Side-chain swaps in a minibinder against bovine GTP-binding protein 8

The target is the EngB-type G domain of GTP-binding protein 8 from Bos taurus. Its site consists mainly of two loops, flanked by helices that carry acidic residues.

Target sequence: HRPEVCFIGRSNVGKSSLIKALFSLAPEVEVRVSKKPGHTKKLNFYKVGKYFTLVDMPGYGYRAPEDFVDMVETYLKERKNLMRTFLLVDSVVGIQKADNIAIEMCEEFALPYVMVLTKIDKPSKGHLLKQVLQIQKFVDTKTQGCFPQLFPVSAMTYSGIHLLRCFIADITGN

Starting minibinder, 81 residues: MEESKRMLEKLFREKAKVIRKLNRVKEKIAELGDKFYDELMAEYNALTREQVKIYQKYVETKQKYNREKREWAKRNGIPSR

Predicted structure:
């Protein structure tokens, strides 16, 4: 059956822009929208040719993280082909409180996940380096289920997009 | 379930060991510059591959442990997530 990857992150982390950048040269992308019972938010399913489906979760923010956890739990009960969860972290501000709740959920449910650092064109090079090192240390010392490699990207400059595409292709068997 | 739990504890220790080795290699690279670069990069790459293998085994074991825990709770009439 078709492999799936899931994108999660805070509202305004740049998730929509990143998805556009990933699919900018993908002519066979079909979009399906689904609502989950008991939730006000929608899931977008991006079918990428015959290769894989990208599940775009609504962004979490001031909404209670419990709503986000409930949505992911419901999704997981219905899906058996989820290969990786991509947690988007804003490189300007780093890991925030709401991100920690998503991280704890992934760890508890044994969801393999990986961090994508967005907007790397925004901070200065020195600030970006500091954030990358801090996030890497967090992954190494505070997580068990996070893939040890980080993916710094910019949807504006396309920096890191090719490598992220290659990673997705590899984990989905394409 | 006890076997999966022991494996998770073992993998946690193995991860910590590999990370310490990686940090030492990074320090040597920063300290020695270009002198032993090829040898140090080879060691770094090998440790990174080991790190990924430990990660993959951890995820598989944790998922197995979670399934075993849910099955045990169900057999014993205990609510579980």
């Amino acid at each position: 059956h078709r492999p799936e990857v899931c994108f999660i992150g805070r509202s305004n982390v740049g998730k929509s822009s990143l998805i556009k950048a990933l699919f900018s040269l993908a002519p066979e992308v079909e979009v399906r929208v689904s609502k989950k019972p008991g939730h006000t938010k929608k899931l977008n399913f991006y079918k990428v040719g015959k290769y894989f489906t990208l599940v775009d979760m609504p962004g979490y923010g001031y909404r209670a993280p419990e709503d986000f956890v409930d949505m992911v739990e419901t999704y997981l009960k219905e899906r058996k082909n989820l290969m990786r969860t991509f947690l988007l972290v804003d490189s300007v501000v780093g890991i925030q409180k709401a991100d920690n709740i998503a991280i704890e959920m992934c760890e508890e449910f044994a969801l393999p996940y990986v961090m994508v650092l967005t907007k790397i064109d925004k901070p200065s090079k020195g600030h970006l380096l500091k954030q990358v090192l801090q996030i890497q240390k967090f992954v190494d010392t505070k997580t068990q289920g996070c893939f040890p490699q980080l993916f710094p990207v910019s949807a504006m400059t396309y920096s890191g997009i090719h490598l992220l595409r290659c990673f997705i292709a590899d984990i989905t068997g394409n | 379930m006890e076997e999966s739990k022991r494996m998770l504890e073992k993998l946690f220790r193995e991860k910590a060991k590999v990370i310490r080795k990686l940090n030492r290699v990074k320090e040597k690279i920063a300290e020695l510059g270009d002198k032993f670069y090829d040898e140090l990069m080879a060691e770094y790459n090998a440790l990174t591959r080991e790190q990924v293998k430990i990660y993959q085994k951890y995820v598989e074991t944790k998922q197995k442990y979670n399934r075993e825990k849910r099955e045990w709770a169900k057999r014993n009439g205990i609510p579980s997530r």

All structures and outcomes are computed, with effects on binding predicted from modelled interfaces rather than measured.

At the start, the binder's first helix sets Phe12, Lys15 and Ile19 against target Asp140, Thr143 and Gln144. Its second helix runs from target Phe147 and Pro148 across Pro112 and Ala110 to Glu108, and its terminal Arg81 pairs with target Glu73. Each candidate is made from the running best and compared with it, and swaps carry forward only when it ranks higher.

Q51K with Y55T ranks higher than the start and becomes the running best. Binder Lys51 keeps the contact with target Pro148 and adds a salt bridge to Asp140. The smaller Thr55 still touches target Gly145 and Phe147 but loses tyrosine's backbone hydrogen bond, while binder Val52 and Gln56 gain contacts on that loop. Either the charge pair or a closer fit could be responsible.

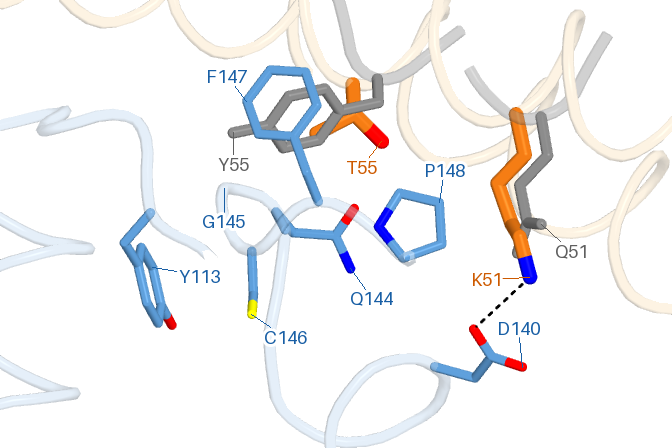
Y55T and Q51K near target Asp140, Phe147 and Pro148, with old side chains gray, new ones orange and target residues blue. Throughout, dashed lines are the polar contacts of just the one model drawn; the text goes by what most predictions agree on, which may be fewer bonds.

K51M, V52M, Y58S and K62R together leave the rank about the same. Binder Met51 gives up the salt bridge, while Met52 reaches target Gln149. Ser58 and Arg62 retain the contacts with target Gln144 and Ala110, so losses and gains may cancel.

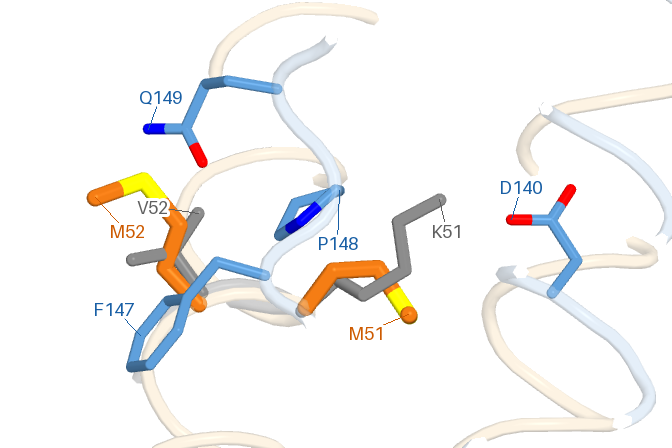
V52M and K51M beside target Asp140, Pro148 and Gln149.

K15R with R81Q also ranks about level. Binder Arg15 hydrogen-bonds to the target backbone at Val139, Asp140 and Thr143 instead of Gln144, perhaps offsetting the salt bridge to target Glu73 that neutral Gln81 loses.

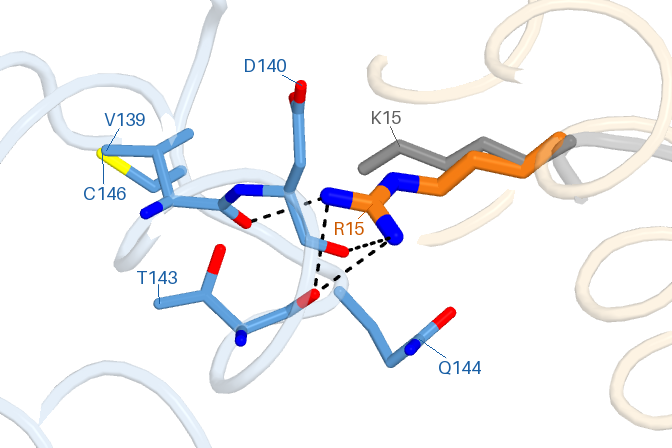
K15R beside target Val139, Asp140 and Thr143.

Q56F, V59H, Q63M and N66R rank far lower, with no reliable placement of the binder. Binder Gln63 and Asn66 had hydrogen-bonded to the target backbone at Ala110 and Glu108. Methionine's side chain cannot donate such a bond, though no single swap can be blamed.

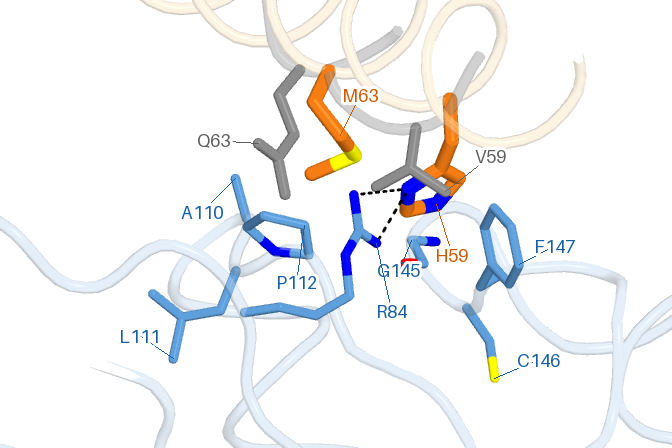
V59H and Q63M near target Ala110 and Pro112, with the old binder laid onto the new pose.

K15S, K51L, T55I and Q63F are expected to hurt badly. They replace the binder's partners for target Gln144, Asp140 and Ala110 with shorter or nonpolar side chains, and the resulting arrangement is uncertain.

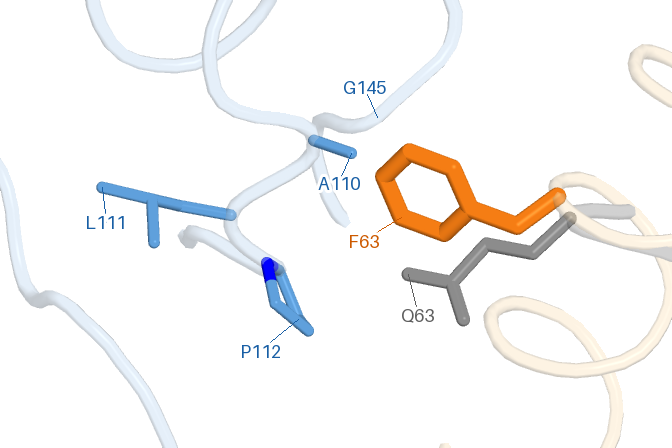
Q63F near target Ala110 and Pro112, with the old binder overlaid on the new pose.

K51D, V52R, T55V and R81Q rank far lower. The new contacts cannot be trusted, but both salt-bridging side chains are gone, and binder Asp51 could repel target Asp140.

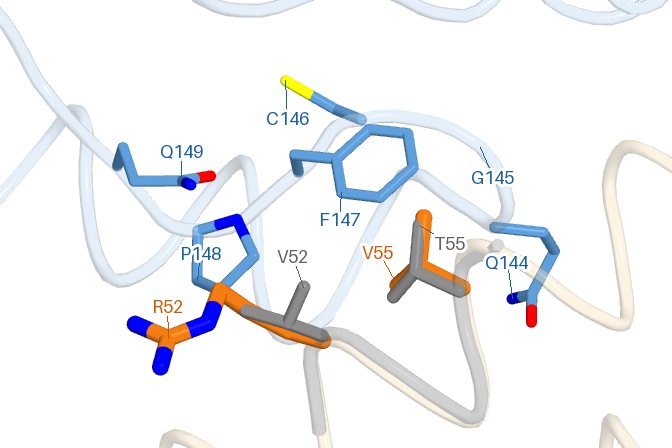
T55V and V52R beside target Phe147, Pro148 and Gln149.

T55V alone makes little difference to the rank. Valine resembles threonine in shape and rests on the same target residues, Gly145 and Phe147, suggesting that the hydroxyl is dispensable.

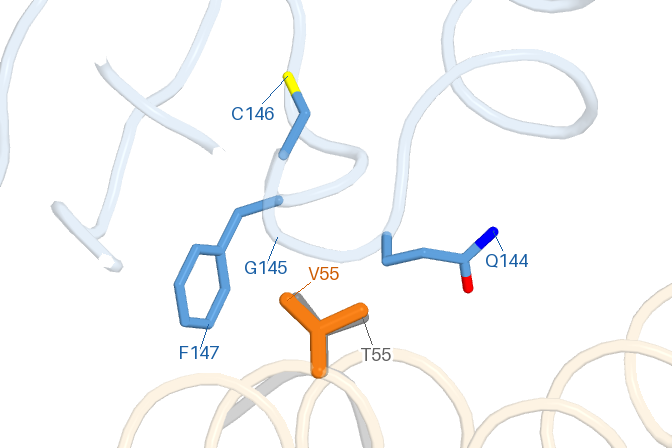
T55V against target Gly145 and Phe147.

Q56M with K62Y ranks far lower. Binder Gln56 and Lys62 had touched target Phe147 and Ala110. A rigid ring may fit poorly where flexible lysine lay, but the model settles on no arrangement that could show this.

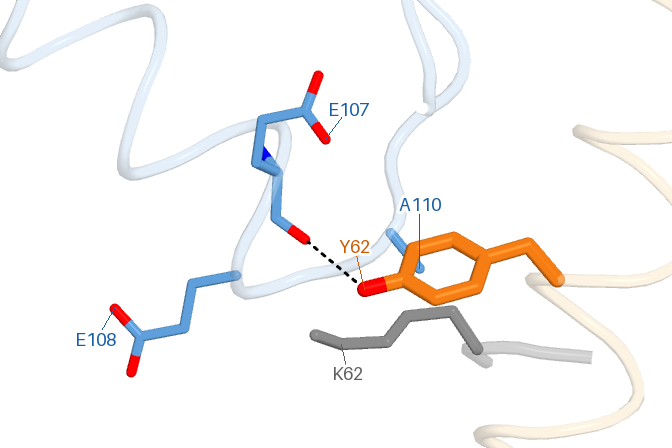
K62Y near target Glu107, Glu108 and Ala110.

V52Y, Y58Q, V59L and K62F are likewise expected to hurt greatly. The binder's compact valines had met target Phe147, Pro148 and Pro112. Larger replacements might crowd these loops, although the new geometry is unresolved.

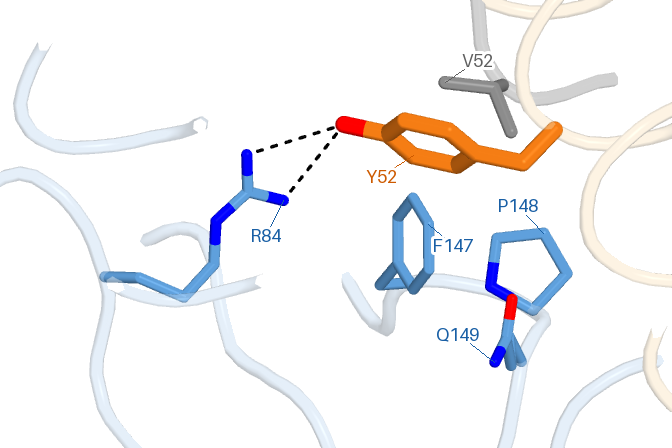
V52Y near target Arg84, Phe147 and Pro148.

R49K, K51D, V52E and R81Q rank far lower and yield no dependable complex. Binder Arg49 had no lasting target contact, so likelier causes are the lost charge pairs and the acids introduced near target Asp140 and Pro148.

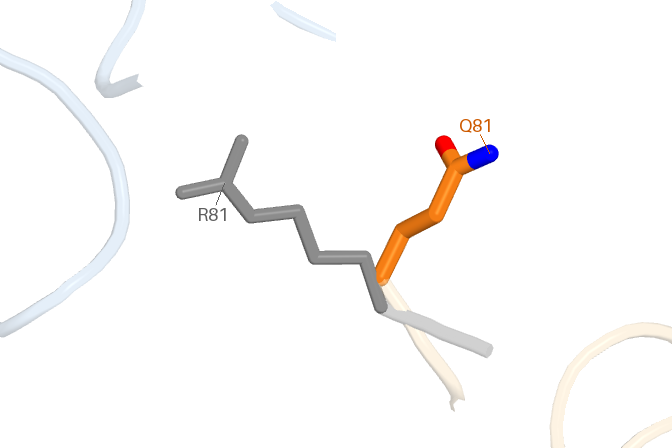
R81Q with the old binder laid onto the new pose and no target residue close enough to draw.

K15Q, V59T, K62V and R81Y fall far below the running best. The binder loses positive side chains that had met target Gln144, Ala110 and Glu73. That may matter at a site edged with acids, but the docking is too uncertain to tell.

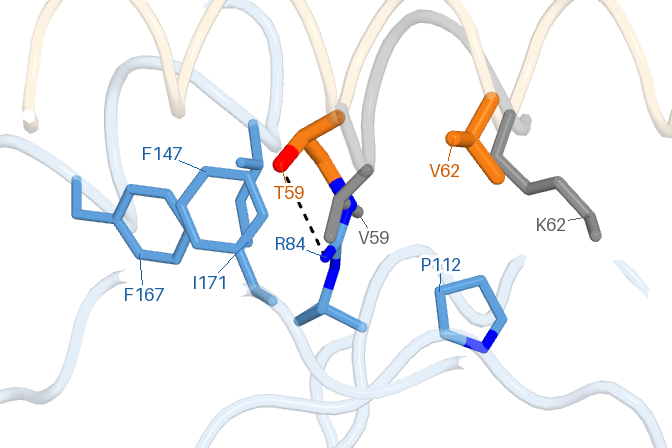
V59T and K62V near target Arg84, Pro112 and Phe147, with the old binder overlaid on the new pose.

K15H, K51I, T55E and N66I rank far lower, without a well-defined interface. Isoleucine can reproduce neither the salt bridge to target Asp140 nor the hydrogen bond to Glu108, and binder Glu55 would bring charge against target Phe147.

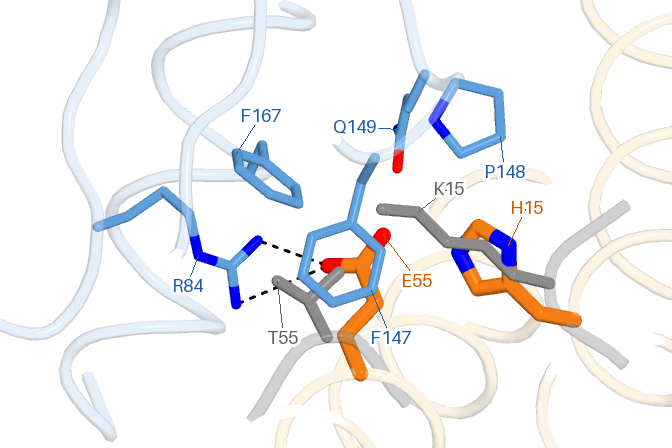
T55E and K15H near target Arg84, Phe147 and Pro148, with the old binder laid onto the new pose.

K15Y, V52Y, Y58Q and K62V are expected to hurt severely. Binder Lys15 and Tyr58 had both engaged target Gln144, so that region may lose support, but there are no credible new contacts to explain the result.

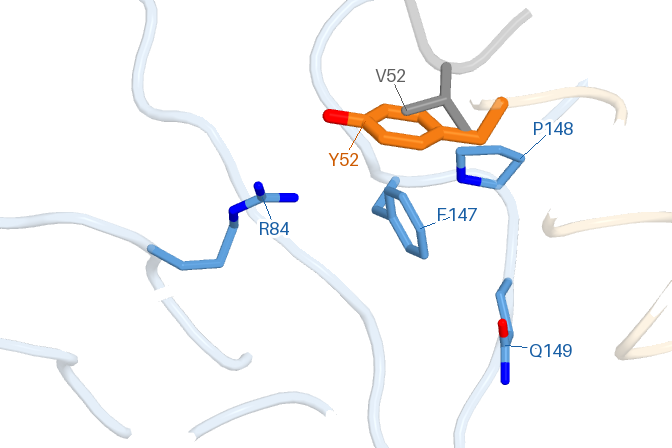
V52Y beside target Phe147, Pro148 and Gln149.

K15V with R81K ranks far lower, leaving the binder's position in doubt. Lys81 keeps a positive charge, whereas the Val15 side chain cannot hydrogen-bond to the target backbone. Since the rank held with K15R and R81Q, position 15 is the likelier cause.

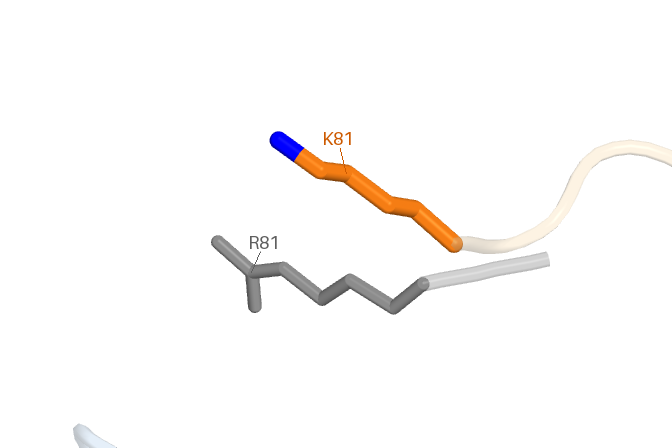
R81K with the old binder overlaid on the new pose and no target residue within drawing range.

N66W with R70Y also ranks far lower. Binder Trp66 trades the hydrogen bond to the backbone of target Glu108 for packing against Phe109. Tyr70 removes a positive charge near target Lys77 but makes no consistent contact itself.

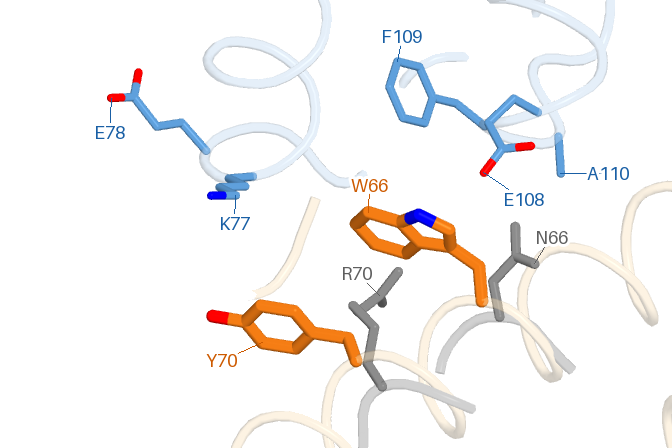
N66W and R70Y near target Lys77, Glu108 and Phe109.

N66W alone ranks lower, though less severely, suggesting that R70Y adds to the previous loss. Here binder Trp66 keeps the bond to target Glu108 and touches Phe109, but binder Gln63 no longer packs against target Ala110. The bulky ring may disturb its neighbor's fit.

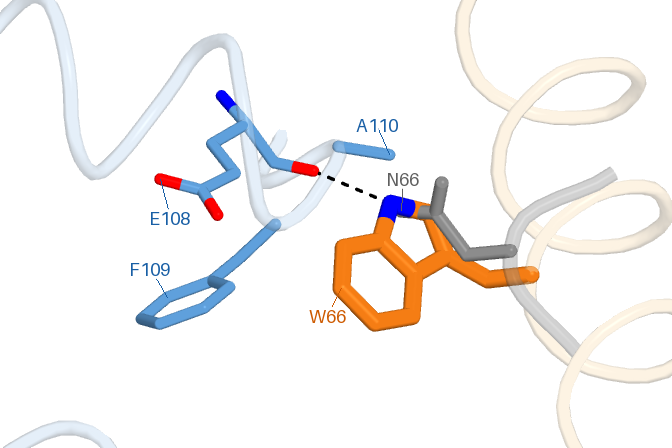
N66W beside target Glu108, Phe109 and Ala110.

K51F ranks higher and becomes the running best. Binder Phe51 gives up the salt bridge to target Asp140 while staying on Pro148, whose ring plausibly suits an aromatic partner. Binder Lys15 also shifts from the target backbone at Gln144 to Val139 and Thr143, which may contribute.

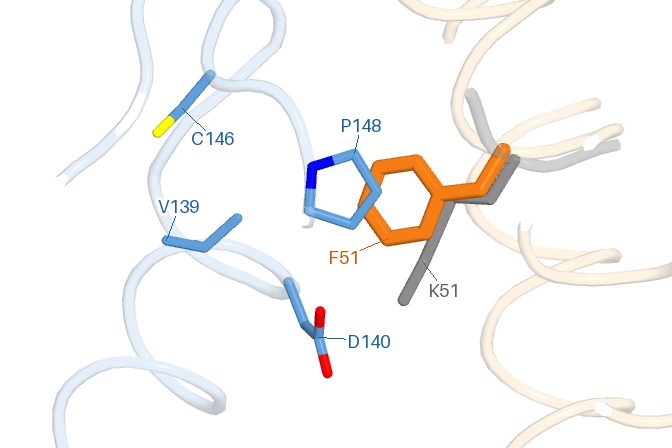
K51F beside target Asp140 and Pro148.

K15R with Q63A ranks far lower, and no binding mode emerges clearly. Arginine at binder position 15 was tolerated earlier, albeit in another background. Suspicion therefore falls on Ala63, which lacks the amide that can bond to the backbone of target Ala110.

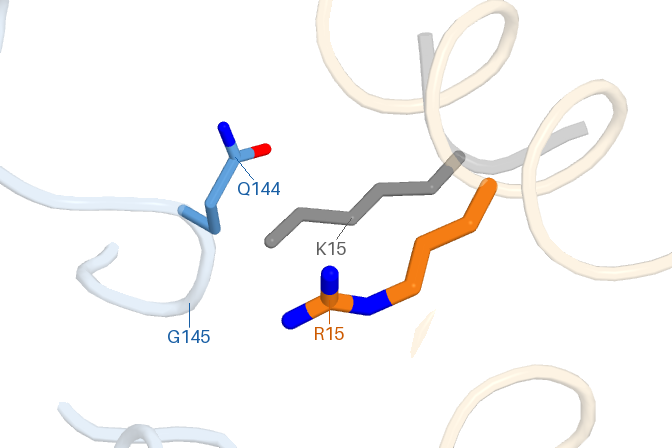
K15R near target Gln144 and Gly145, with the old binder laid onto the new pose.

F12I, L22K, V52D and T55V are expected to help and are carried forward. Binder Asp52 keeps valine's contacts with target Phe147 and Pro148 and adds a hydrogen bond to Gln149, while Val55 now also touches target Cys146. Binder Ile12 stays on target Gln144, to which binder Lys15 again hydrogen-bonds, and position 22 still makes no regular contact. The added polar bonds may explain the gain, but no swap is isolated.

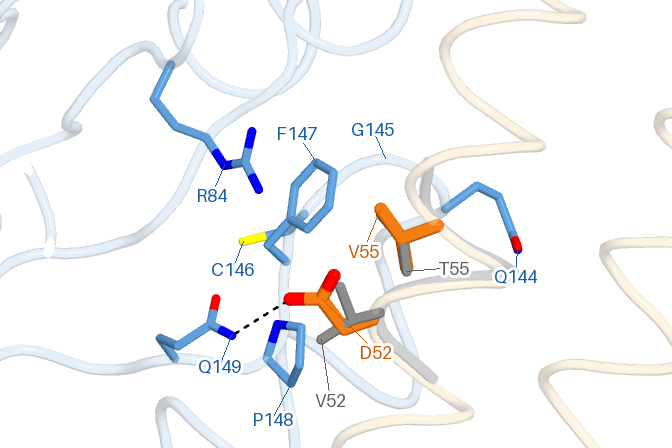
T55V and V52D beside target Cys146, Phe147 and Gln149.

This candidate is the overall best and ranks far higher than the start, from which it differs by F12I, L22K, Q51F, V52D and Y55V.

Final sequence: MEESKRMLEKLIREKAKVIRKKNRVKEKIAELGDKFYDELMAEYNALTREFDKIVQKYVETKQKYNREKREWAKRNGIPSR

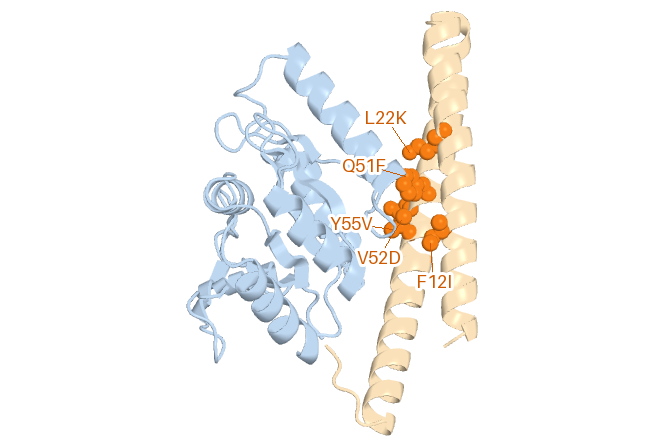
The whole final complex, with the target pale blue, the binder pale orange and side chains that differ from the start as orange spheres.

The predictions favor a binder that covers the target loop from Gly145 to Gln149 with an aromatic ring at position 51 and a compact valine or threonine at 55. Binder position 52 should lie against target Phe147 and Pro148, and aspartate there can also bond to Gln149. Around this patch, they favor hydrogen-bond donors for the target's exposed backbone: lysine or possibly arginine at binder position 15, glutamine at 63 and asparagine at 66. Binder Val59 and Lys62 cover target Pro112 and Ala110, while Arg81 pairs with target Asp70 and Glu73 but may be replaceable.

The clearest thing to avoid in the binder is tryptophan at 66. Removing the long, basic side chain at 15 or the amide at 63, or placing an acid at 51 or an aromatic ring at 52 or 62, also looks unfavorable, although that evidence comes only from combined swaps.